# Side-chain replacements in an antibody Fv against a DUF3253 protein

The target is a DUF3253 domain-containing protein from Bradyrhizobium.

Target sequence: MKNPSPGMRRALRQAQLYGHLLVRNDRLYYPGGNHPICSVQVAREMVRSGWLRSQGGEYEITPEGQFAAETELSR

Starting Fv, with heavy chain (HC) and light chain (LC) each numbered sequentially: VH: QVQLVQSGAEVKKPGSSVKVSCKASGYTFSNSFISWVRQAPGQGLEYLGIIDIEFGPSNYNEKFKGRVTITADKSTSTAYMELSSLRSEDTAVYYCARGLGYYGGLSGYFDVWGQGTMVTVSS VL: DVVMTQSPLSLPVTLGQPASISCRSSQSLLNSYGDNALYWFQQRPGQSPRRLIYKTSDRDSGVPDRFSGSGSGTDFTLKISRVEAEDVGVYYCMQSRRLPYTFGQGTKLEIK

Here is the predicted structure of the unmutated complex.
């Protein structure tokens, strides 16, 4: 399994914190946020990697994504 | 052993601020979450907010109307909760609790608690 | 906010008898993987809360098997098969499905 890039890792941690991410104007946002986290194109790559699941205009972190985002905790 | 050790009890006057510390040990602090919860005397548990230690976004319970600020210092493995414009109803024990999330997400929430910090607000 | 409602709020129990605590959420706690983000905590007198159960039914290490959790969606139950003196305290359910995280009001378990 590939390691997420720093930007992907940040997005996965925010999906973990907020429970899901929302899509607006081809970007992902945390609920109630004004700052884009990443592009939908990057989010689709994370779905292909098994780290996010896309559902009804929302993205949720998977157990595999949680592990991938936190791999460096065990060094 | 995984441990969260909080700063000592505080007595404060109305209108002032309090900052409670929560020092983590026994695990890698920088890739974790810390939540804050309070309990007024004889009352239940009330969530204040959470911080992602690595990236720094904090989320707060809107009930506190922007009076709460949660921060962290990775170099000292310490999280902080600051409550401003104190009132007598803010008298409570304040707890920090760990949120890791790398055991499948749900097993890492509120799994380790600090010992609590009593904050008394009296005129 | 997701409202968590416990019943009963006061639970006097005879030693050795079973106890049951109900928790109801105002919204489903079920995530897309079929797991419910529901937790049970025990707070003994004078102590910090201790997590007993996560993911509705999974006991933390060191929690006796007389404690069991069940439920799904919006209705959840904590059961103690045989109450012991050390079980005195307040029990809280909590949800982590949506921010802000919310707790039930607490159920005070006492020995009759």
């Amino acid at each position: 399994m590939k390691n997420p890039s720093p930007g992907m890792r940040r997005a996965l941690r925010q999906a973990q914190l907020y429970g899901h991410l929302l899509v607006r104007n081809d970007r992902l946002y945390y609920p109630g946020g004004n700052h884009p986290i990443c592009s939908v194109q990057v989010a689709r790559e994370m779905v292909r990697s098994g780290w996010l699941r896309s559902q009804g205009g929302e993205y949720e972190i998977t157990p595999e994504g949680q592990f991938a985002a936190e791999t460096e905790l065990s060094r | 052993q995984v441990q969260l050790v909080q700063s000592g009890a505080e007595v404060k006057k109305p209108g002032s601020s309090v900052k409670v510390s929560c020092k983590a040990s026994g695990y890698t602090f920088s890739n974790s979450f810390i939540s804050w919860v309070r309990q007024a005397p004889g009352q239940g548990l009330e969530y204040l907010g959470i911080i992602d230690i690595e990236f720094g976004p904090s989320n707060y319970n809107e009930k506190f109307k922007g009076r709460v600020t949660i921060t962290a210092d990775k170099s000292t493995s310490t999280a902080y909760m600051e409550l401003s414009s104190l009132r007598s109803e803010d008298t409570a024990v304040y707890y920090c609790a760990r949120g890791l999330g790398y055991y499948g997400g749900l097993s890492g929430y509120f799994d380790v608690w600090g010992q609590g910090t009593m904050v008394t607000v009296s005129s | 906010d997701v409202v968590m409602t416990q019943s009963p709020l006061s639970l006097p129990v005879t030693l050795g008898q079973p106890a049951s605590i109900s928790c109801r959420s105002s919204q489903s706690l079920l995530n897309s993987y079929g797991d419910n983000a529901l937790y049970w905590f025990q707070q003994r007198p004078g102590q910090s809360p201790r997590r007993l159960i996560y993911k509705t039914s999974d006991r933390d290490s060191g929690v006796p098997d007389r404690f069991s959790g069940s439920g799904s969606g919006t209705d959840f139950t904590l059961k103690i098969s045989r109450v012991e003196a050390e079980d005195v305290g307040v029990y809280y359910c909590m949800q982590s499905r949506r921010l802000p995280y919310t707790f039930g009001q607490g159920t005070k378990l006492e020995i009759k």

All structures and binding changes described here are computational predictions, not experimental observations.

## 1. LC N31Y

LC N31Y is predicted to improve binding greatly. The asparagine, in CDR-L1, has no stable partner, whereas the tyrosine lies against target E60. Nearby, LC S32 now meets target Q55, and LC R97 gains a hydrogen bond to the backbone of target G19. The ring probably fills a gap and helps seat its neighbours. This variant becomes the template, on which further replacements are made and judged.

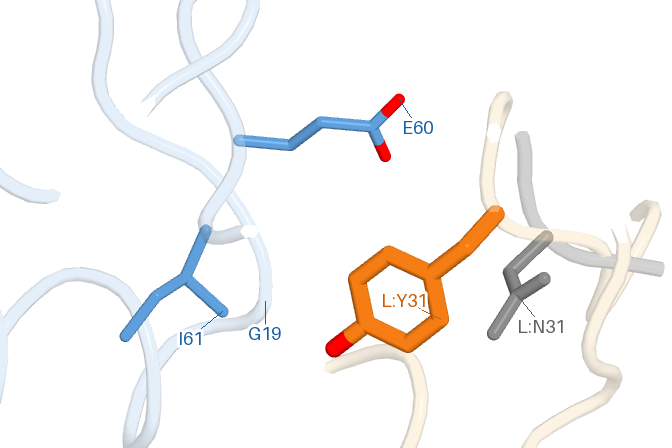
LC N31Y near target G19, E60 and I61, with the old side chain gray, the new one orange and target residues blue. Throughout, dashed lines are the polar contacts of just the one model drawn; only those that persist from model to model count as bonds in the text.

## 2. LC Y33G

LC Y33G gives a predicted loss. The tyrosine covers target T62 and P63 and hydrogen-bonds to target Q66. Glycine keeps none of this and may also loosen CDR-L1, since LC S32 leaves target Q55. The template is unchanged.

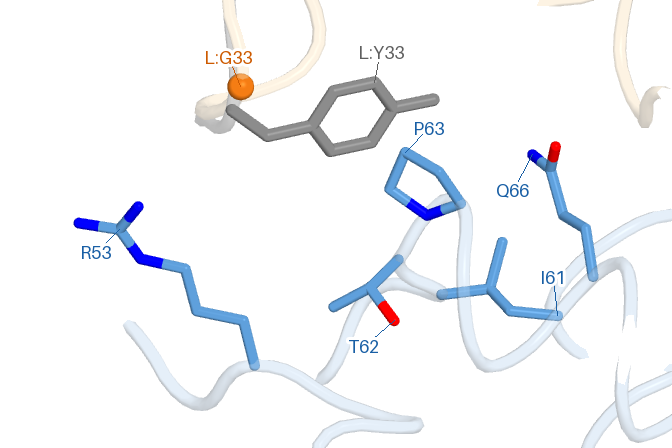
LC Y33G with target R53, I61, T62, P63 and Q66.

## 3. HC G105H + LC S32Y

The variant HC G105H + LC S32Y is predicted to bind worse. In CDR-H3, histidine reaches target P63 and hydrogen-bonds to Q66, although HC G104 loses its backbone bond to target E70. The new tyrosine rests on target R53, E60 and T62 but lacks serine's hydrogen bonds to R53 and E60. Added bulk may not repay the lost polar bonds, though either replacement could be responsible. Neither is kept.

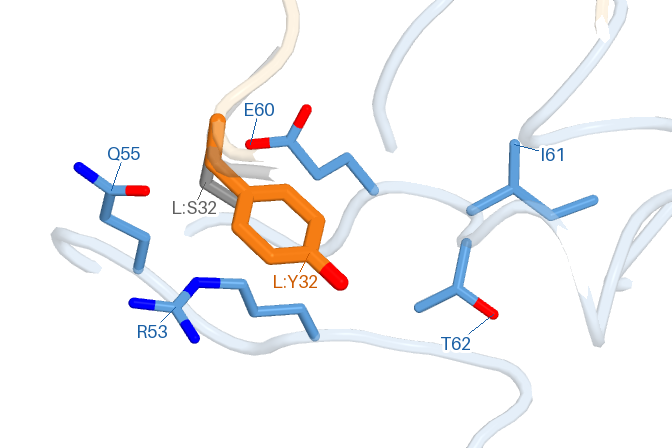
LC S32Y with target R53, Q55, E60, I61 and T62.

## 4. LC R97K + LC Y101D

LC R97K + LC Y101D, both in CDR-L3, is predicted to impair binding severely. Arginine forms a salt bridge with target E60 and bonds to the backbone of target G19. Lysine, despite its like charge, has only a backbone link to G19. Aspartate gives up tyrosine's marginal contact with target L17, and its charge may be unwelcome near that hydrophobic residue. The effects cannot be separated, and the pair is dropped.

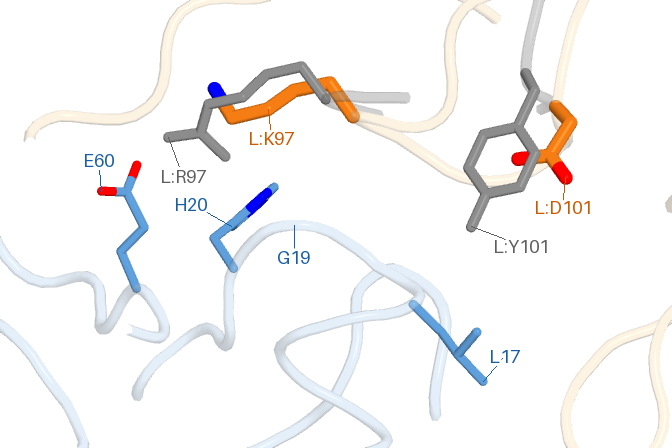
LC R97K + LC Y101D with target L17, G19, H20 and E60.

## 5. LC Y31L + LC L99V

A large predicted loss follows LC Y31L + LC L99V. Leucine at LC 31 only grazes target E60, while valine at LC 99 still meets target L17 and Y18. The contacts suggest that the missing ring matters more, but the pair does not prove it. The template stands.

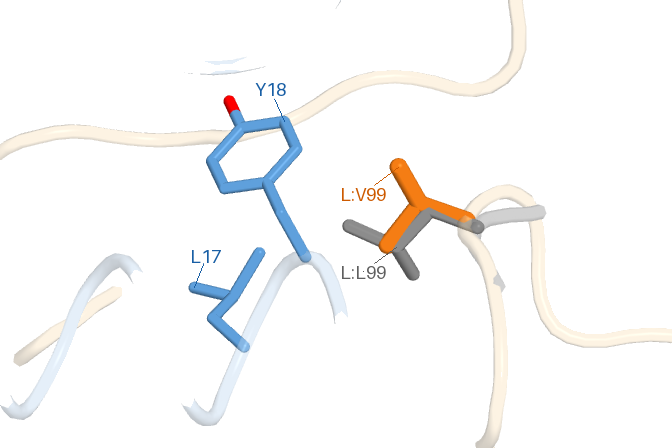
LC L99V beside target L17 and Y18.

## 6. HC Y109R

HC Y109R is predicted to diminish binding. Both side chains hydrogen-bond to the backbone of target Q16, but with arginine present, HC L100 no longer rests against Q16. Contacts gained elsewhere do not compensate. A flexible cation may support CDR-H3 less well than a ring, so tyrosine stays.

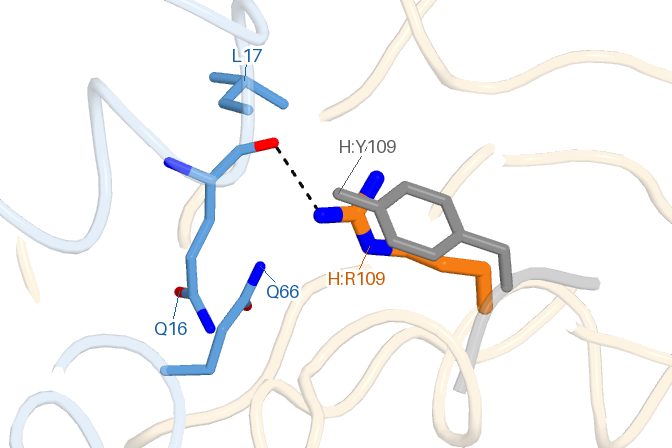
HC Y109R with target Q16, L17 and Q66.

## 7. LC R97Y + LC Y101V

With LC R97Y + LC Y101V, the Fv is predicted to bind far worse. No reliable complex emerges, so the new contacts are unknown. Tyrosine cannot reproduce arginine's salt bridge to target E60, a plausible cause, although shrinking LC Y101 beside target L17 may contribute. Both replacements are discarded.

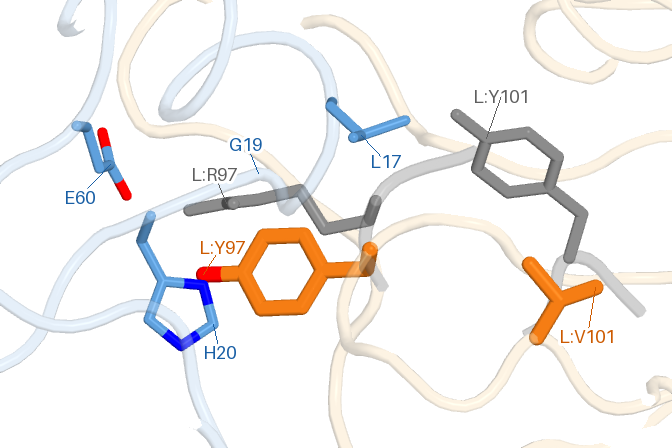
LC R97Y + LC Y101V with target L17, G19, H20 and E60.

## 8. HC I50V

HC I50V leaves predicted binding essentially unchanged. This CDR-H2 position touches target L17 with either side chain, suggesting that a slightly smaller hydrophobic group suffices. With no clear advantage to valine, the template retains isoleucine.

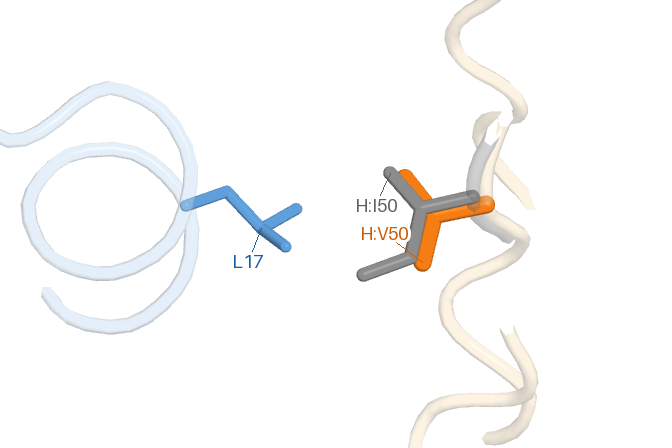
HC I50V beside target L17.

## 9. HC L100N + LC R97N

HC L100N + LC R97N is predicted to diminish binding sharply. It removes both the leucine lying against target Q16 and the arginine linking target G19 and E60. The variant cannot be placed on the target with confidence, so it is only an inference that short, neutral amides fail in one or both roles. The template is retained.

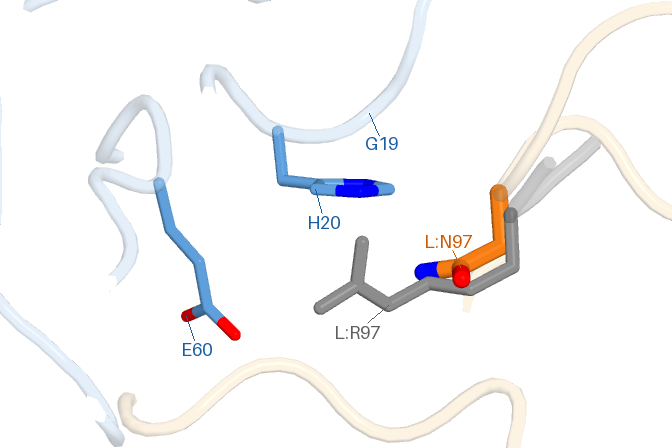
LC R97N with target G19, H20 and E60.

## 10. HC L100D + HC G101S

For HC L100D + HC G101S, the result is a predicted loss. Aspartate only skims target Q16, where leucine sat closely, and brings a negative charge near target E70, which may repel it. Serine, like glycine, scarcely engages E70. HC N31 also loses its backbone hydrogen bond to target R13. Neither replacement goes forward.

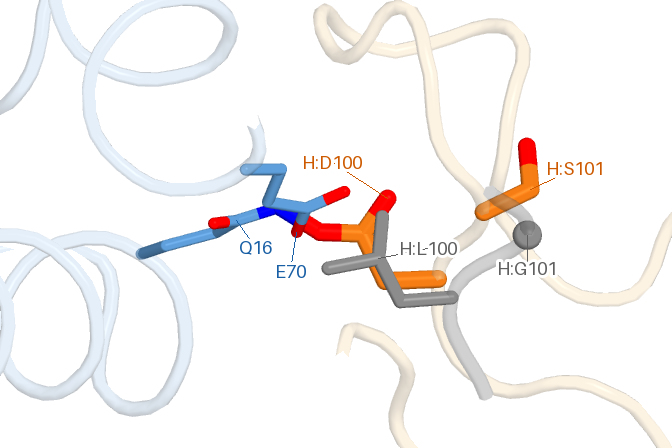
HC L100D + HC G101S with target Q16 and E70.

## 11. HC S32V

HC S32V is predicted to impair binding. Direct contacts do not explain this, since both residues merely brush target R13. The branched valine may disturb CDR-H1 and its surroundings: backbone hydrogen bonds from HC N31 to target R13 and from HC G104 to target E70 disappear. Serine is kept.

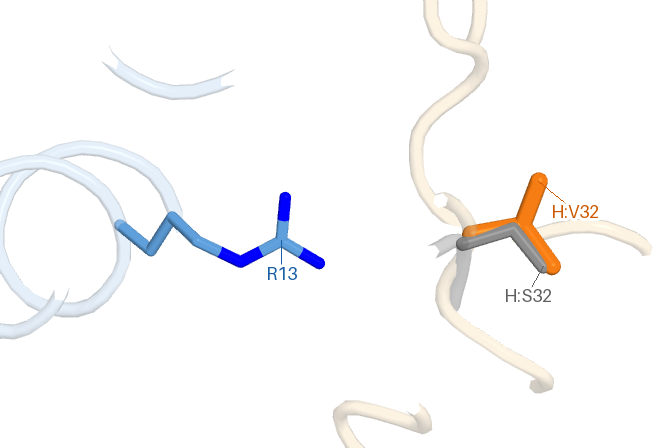
HC S32V near target R13.

## 12. HC L106S + LC R97S

HC L106S + LC R97S brings a large predicted loss. Serine at LC 97 lacks arginine's bonds to target G19 and E60, while serine at HC 106 forfeits only a faint contact with target Q66. Heavy-chain contacts also rearrange, and the pair is rejected. Every variant lacking LC R97 fares much worse, which suggests that the arginine matters, although each carries a second replacement.

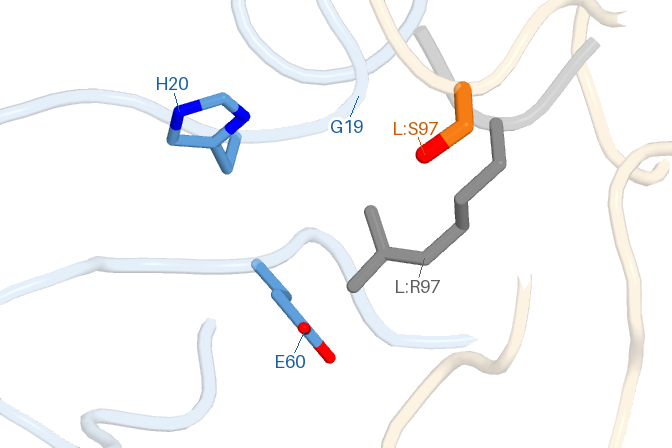
LC R97S with target G19, H20 and E60.

## 13. HC Y103D

The HC Y103D variant is predicted to bind worse. Tyrosine hardly reaches target E70, and aspartate finds no lasting partner, while adjacent HC G104 loses its backbone bond to E70. Repulsion between the acids could shift CDR-H3. The template keeps tyrosine.

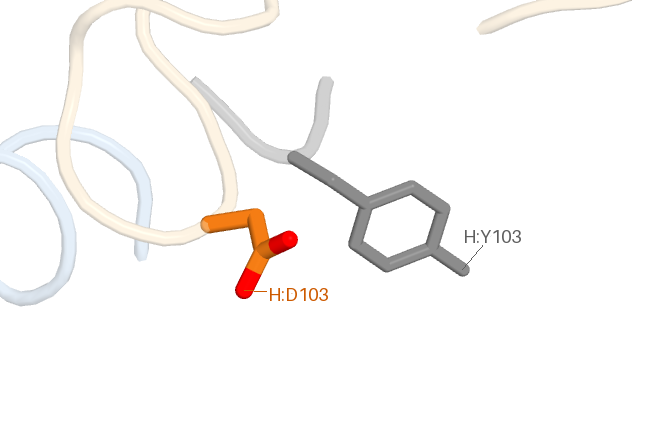
HC Y103D, with the old binder laid onto the new pose and no target residue close enough to draw.

## 14. HC Y109F + LC Y31A

HC Y109F + LC Y31A is predicted to impair binding greatly. Without the hydroxyl, phenylalanine loses the hydrogen bond to the backbone of target Q16 and leans on target L17 instead. Alanine retains little of the ring's contact with target E60. Either loss could matter, and the template remains as it is.

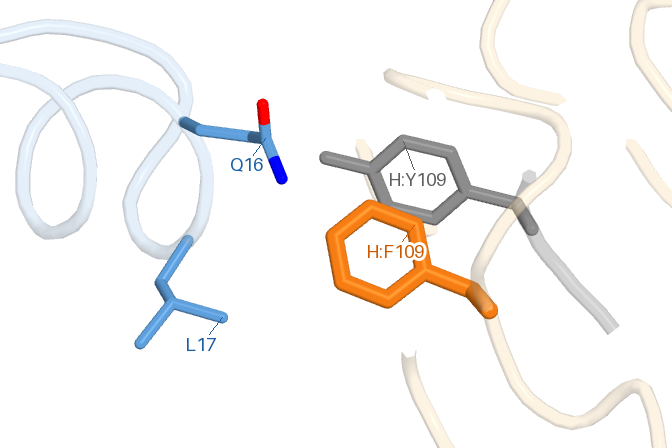
HC Y109F with target Q16 and L17.

## 15. LC Y31V

LC Y31V alone produces a large predicted loss and is not adopted. The ring that lay on target E60 is gone, and the modelled pose is too uncertain to interpret. Still, this variant isolates the position. Together with the asparagine, leucine and alanine results, it suggests that the site needs tyrosine's reach and flat surface more than simple hydrophobicity.

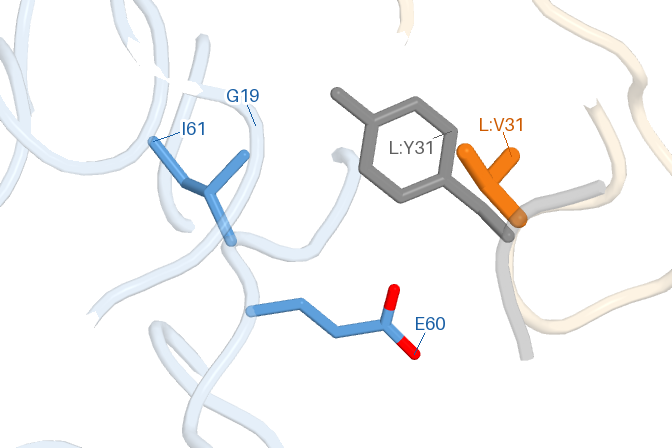
LC Y31V, laid onto the earlier design's pose, with target G19, E60 and I61.

## 16. HC P57D + HC N59P

HC P57D + HC N59P is predicted to boost binding. The old CDR-H2 residues make only glancing contact with target Q14 and Y18, respectively. Aspartate now forms a salt bridge with target R10 and lies against Q14, hydrogen-bonding to it. Proline settles on target L17 and Y18. Each seems suited to its part of the helix, one polar and one hydrophobic, though their shares are unknown. Both enter the template.

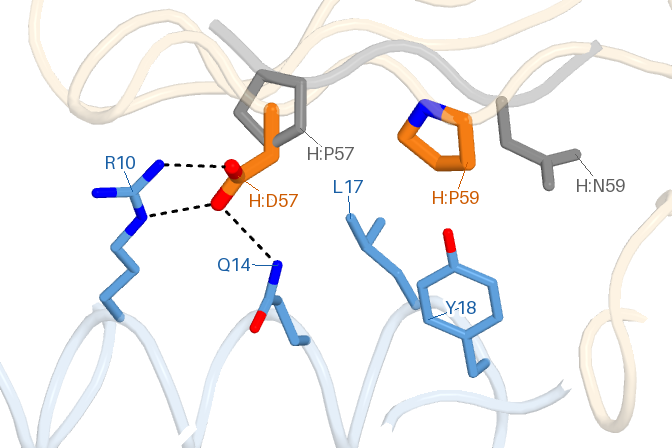
HC P57D + HC N59P with target R10, Q14, L17 and Y18.

## 17. HC G101Y + LC L99V

HC G101Y + LC L99V yields a predicted gain. Where glycine only approached target E70, tyrosine lies along target R13 and hydrogen-bonds to it, while its backbone bonds to target Q16. Valine keeps contact with target Y18 but leaves L17. The HC N31 backbone bond to target R13 and the HC L100 contact with target Q16 are also lost. The ring's new contacts plausibly outweigh these costs, but neither replacement is tested alone. Both are carried forward.

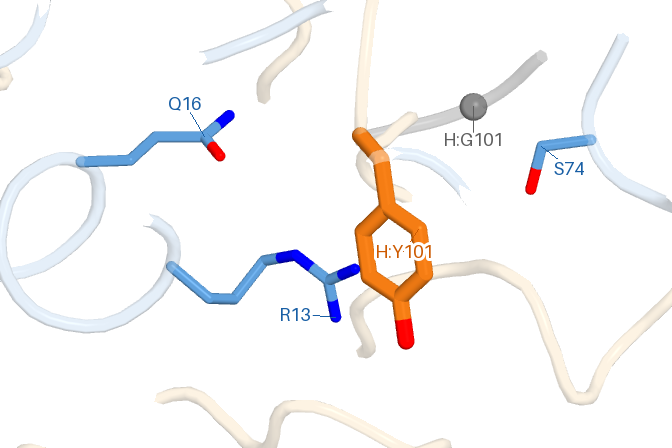
HC G101Y with target R13, Q16 and S74, the old binder laid onto the new pose.

## The best design and what the target favors

Variant 17 is the best overall, combining HC P57D + HC N59P + HC G101Y + LC N31Y + LC L99V. It is predicted to bind far better than the starting Fv, and its interface is modelled with confidence.

Final sequence: VH: QVQLVQSGAEVKKPGSSVKVSCKASGYTFSNSFISWVRQAPGQGLEYLGIIDIEFGDSPYNEKFKGRVTITADKSTSTAYMELSSLRSEDTAVYYCARGLYYYGGLSGYFDVWGQGTMVTVSS VL: DVVMTQSPLSLPVTLGQPASISCRSSQSLLYSYGDNALYWFQQRPGQSPRRLIYKTSDRDSGVPDRFSGSGSGTDFTLKISRVEAEDVGVYYCMQSRRVPYTFGQGTKLEIK

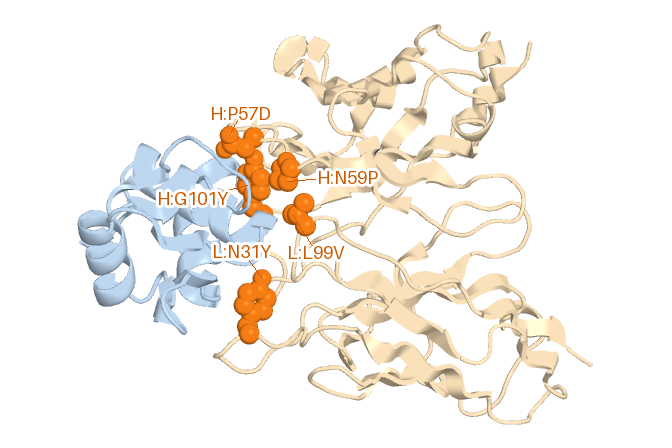
The final complex, with the target pale blue, the binder pale orange and side chains that differ from the start as orange spheres.

Along the basic part of the target helix, the predictions favor acids combined with aromatic rings. HC D52, E54 and D57 pair with the cluster of target R9, R10 and R13, while HC F55 and Y101 lie against it. Farther along, target L17 and Y18 take nonpolar partners: HC F33, isoleucine or valine at HC 50, HC P59 and LC V99. Tyrosine is preferred at HC 109, where it bonds to the backbone of target Q16. HC F33, D52, E54 and F55 are never varied, so their roles rest on modelled contacts alone.

Around target E60, the predictions favor tyrosine at LC 31, the clearest single requirement, and probably a small hydrogen-bonding serine at LC 32 and arginine at LC 97. LC Y33 supplies a ring for target T62 and P63.

The predictions argue against shrinking these CDR-L1 tyrosines, giving up the salt bridge to target E60, putting valine at HC 32, or placing acids in CDR-H3 near target E70. They favor giving weakly engaged positions side chains that reach a complementary partner.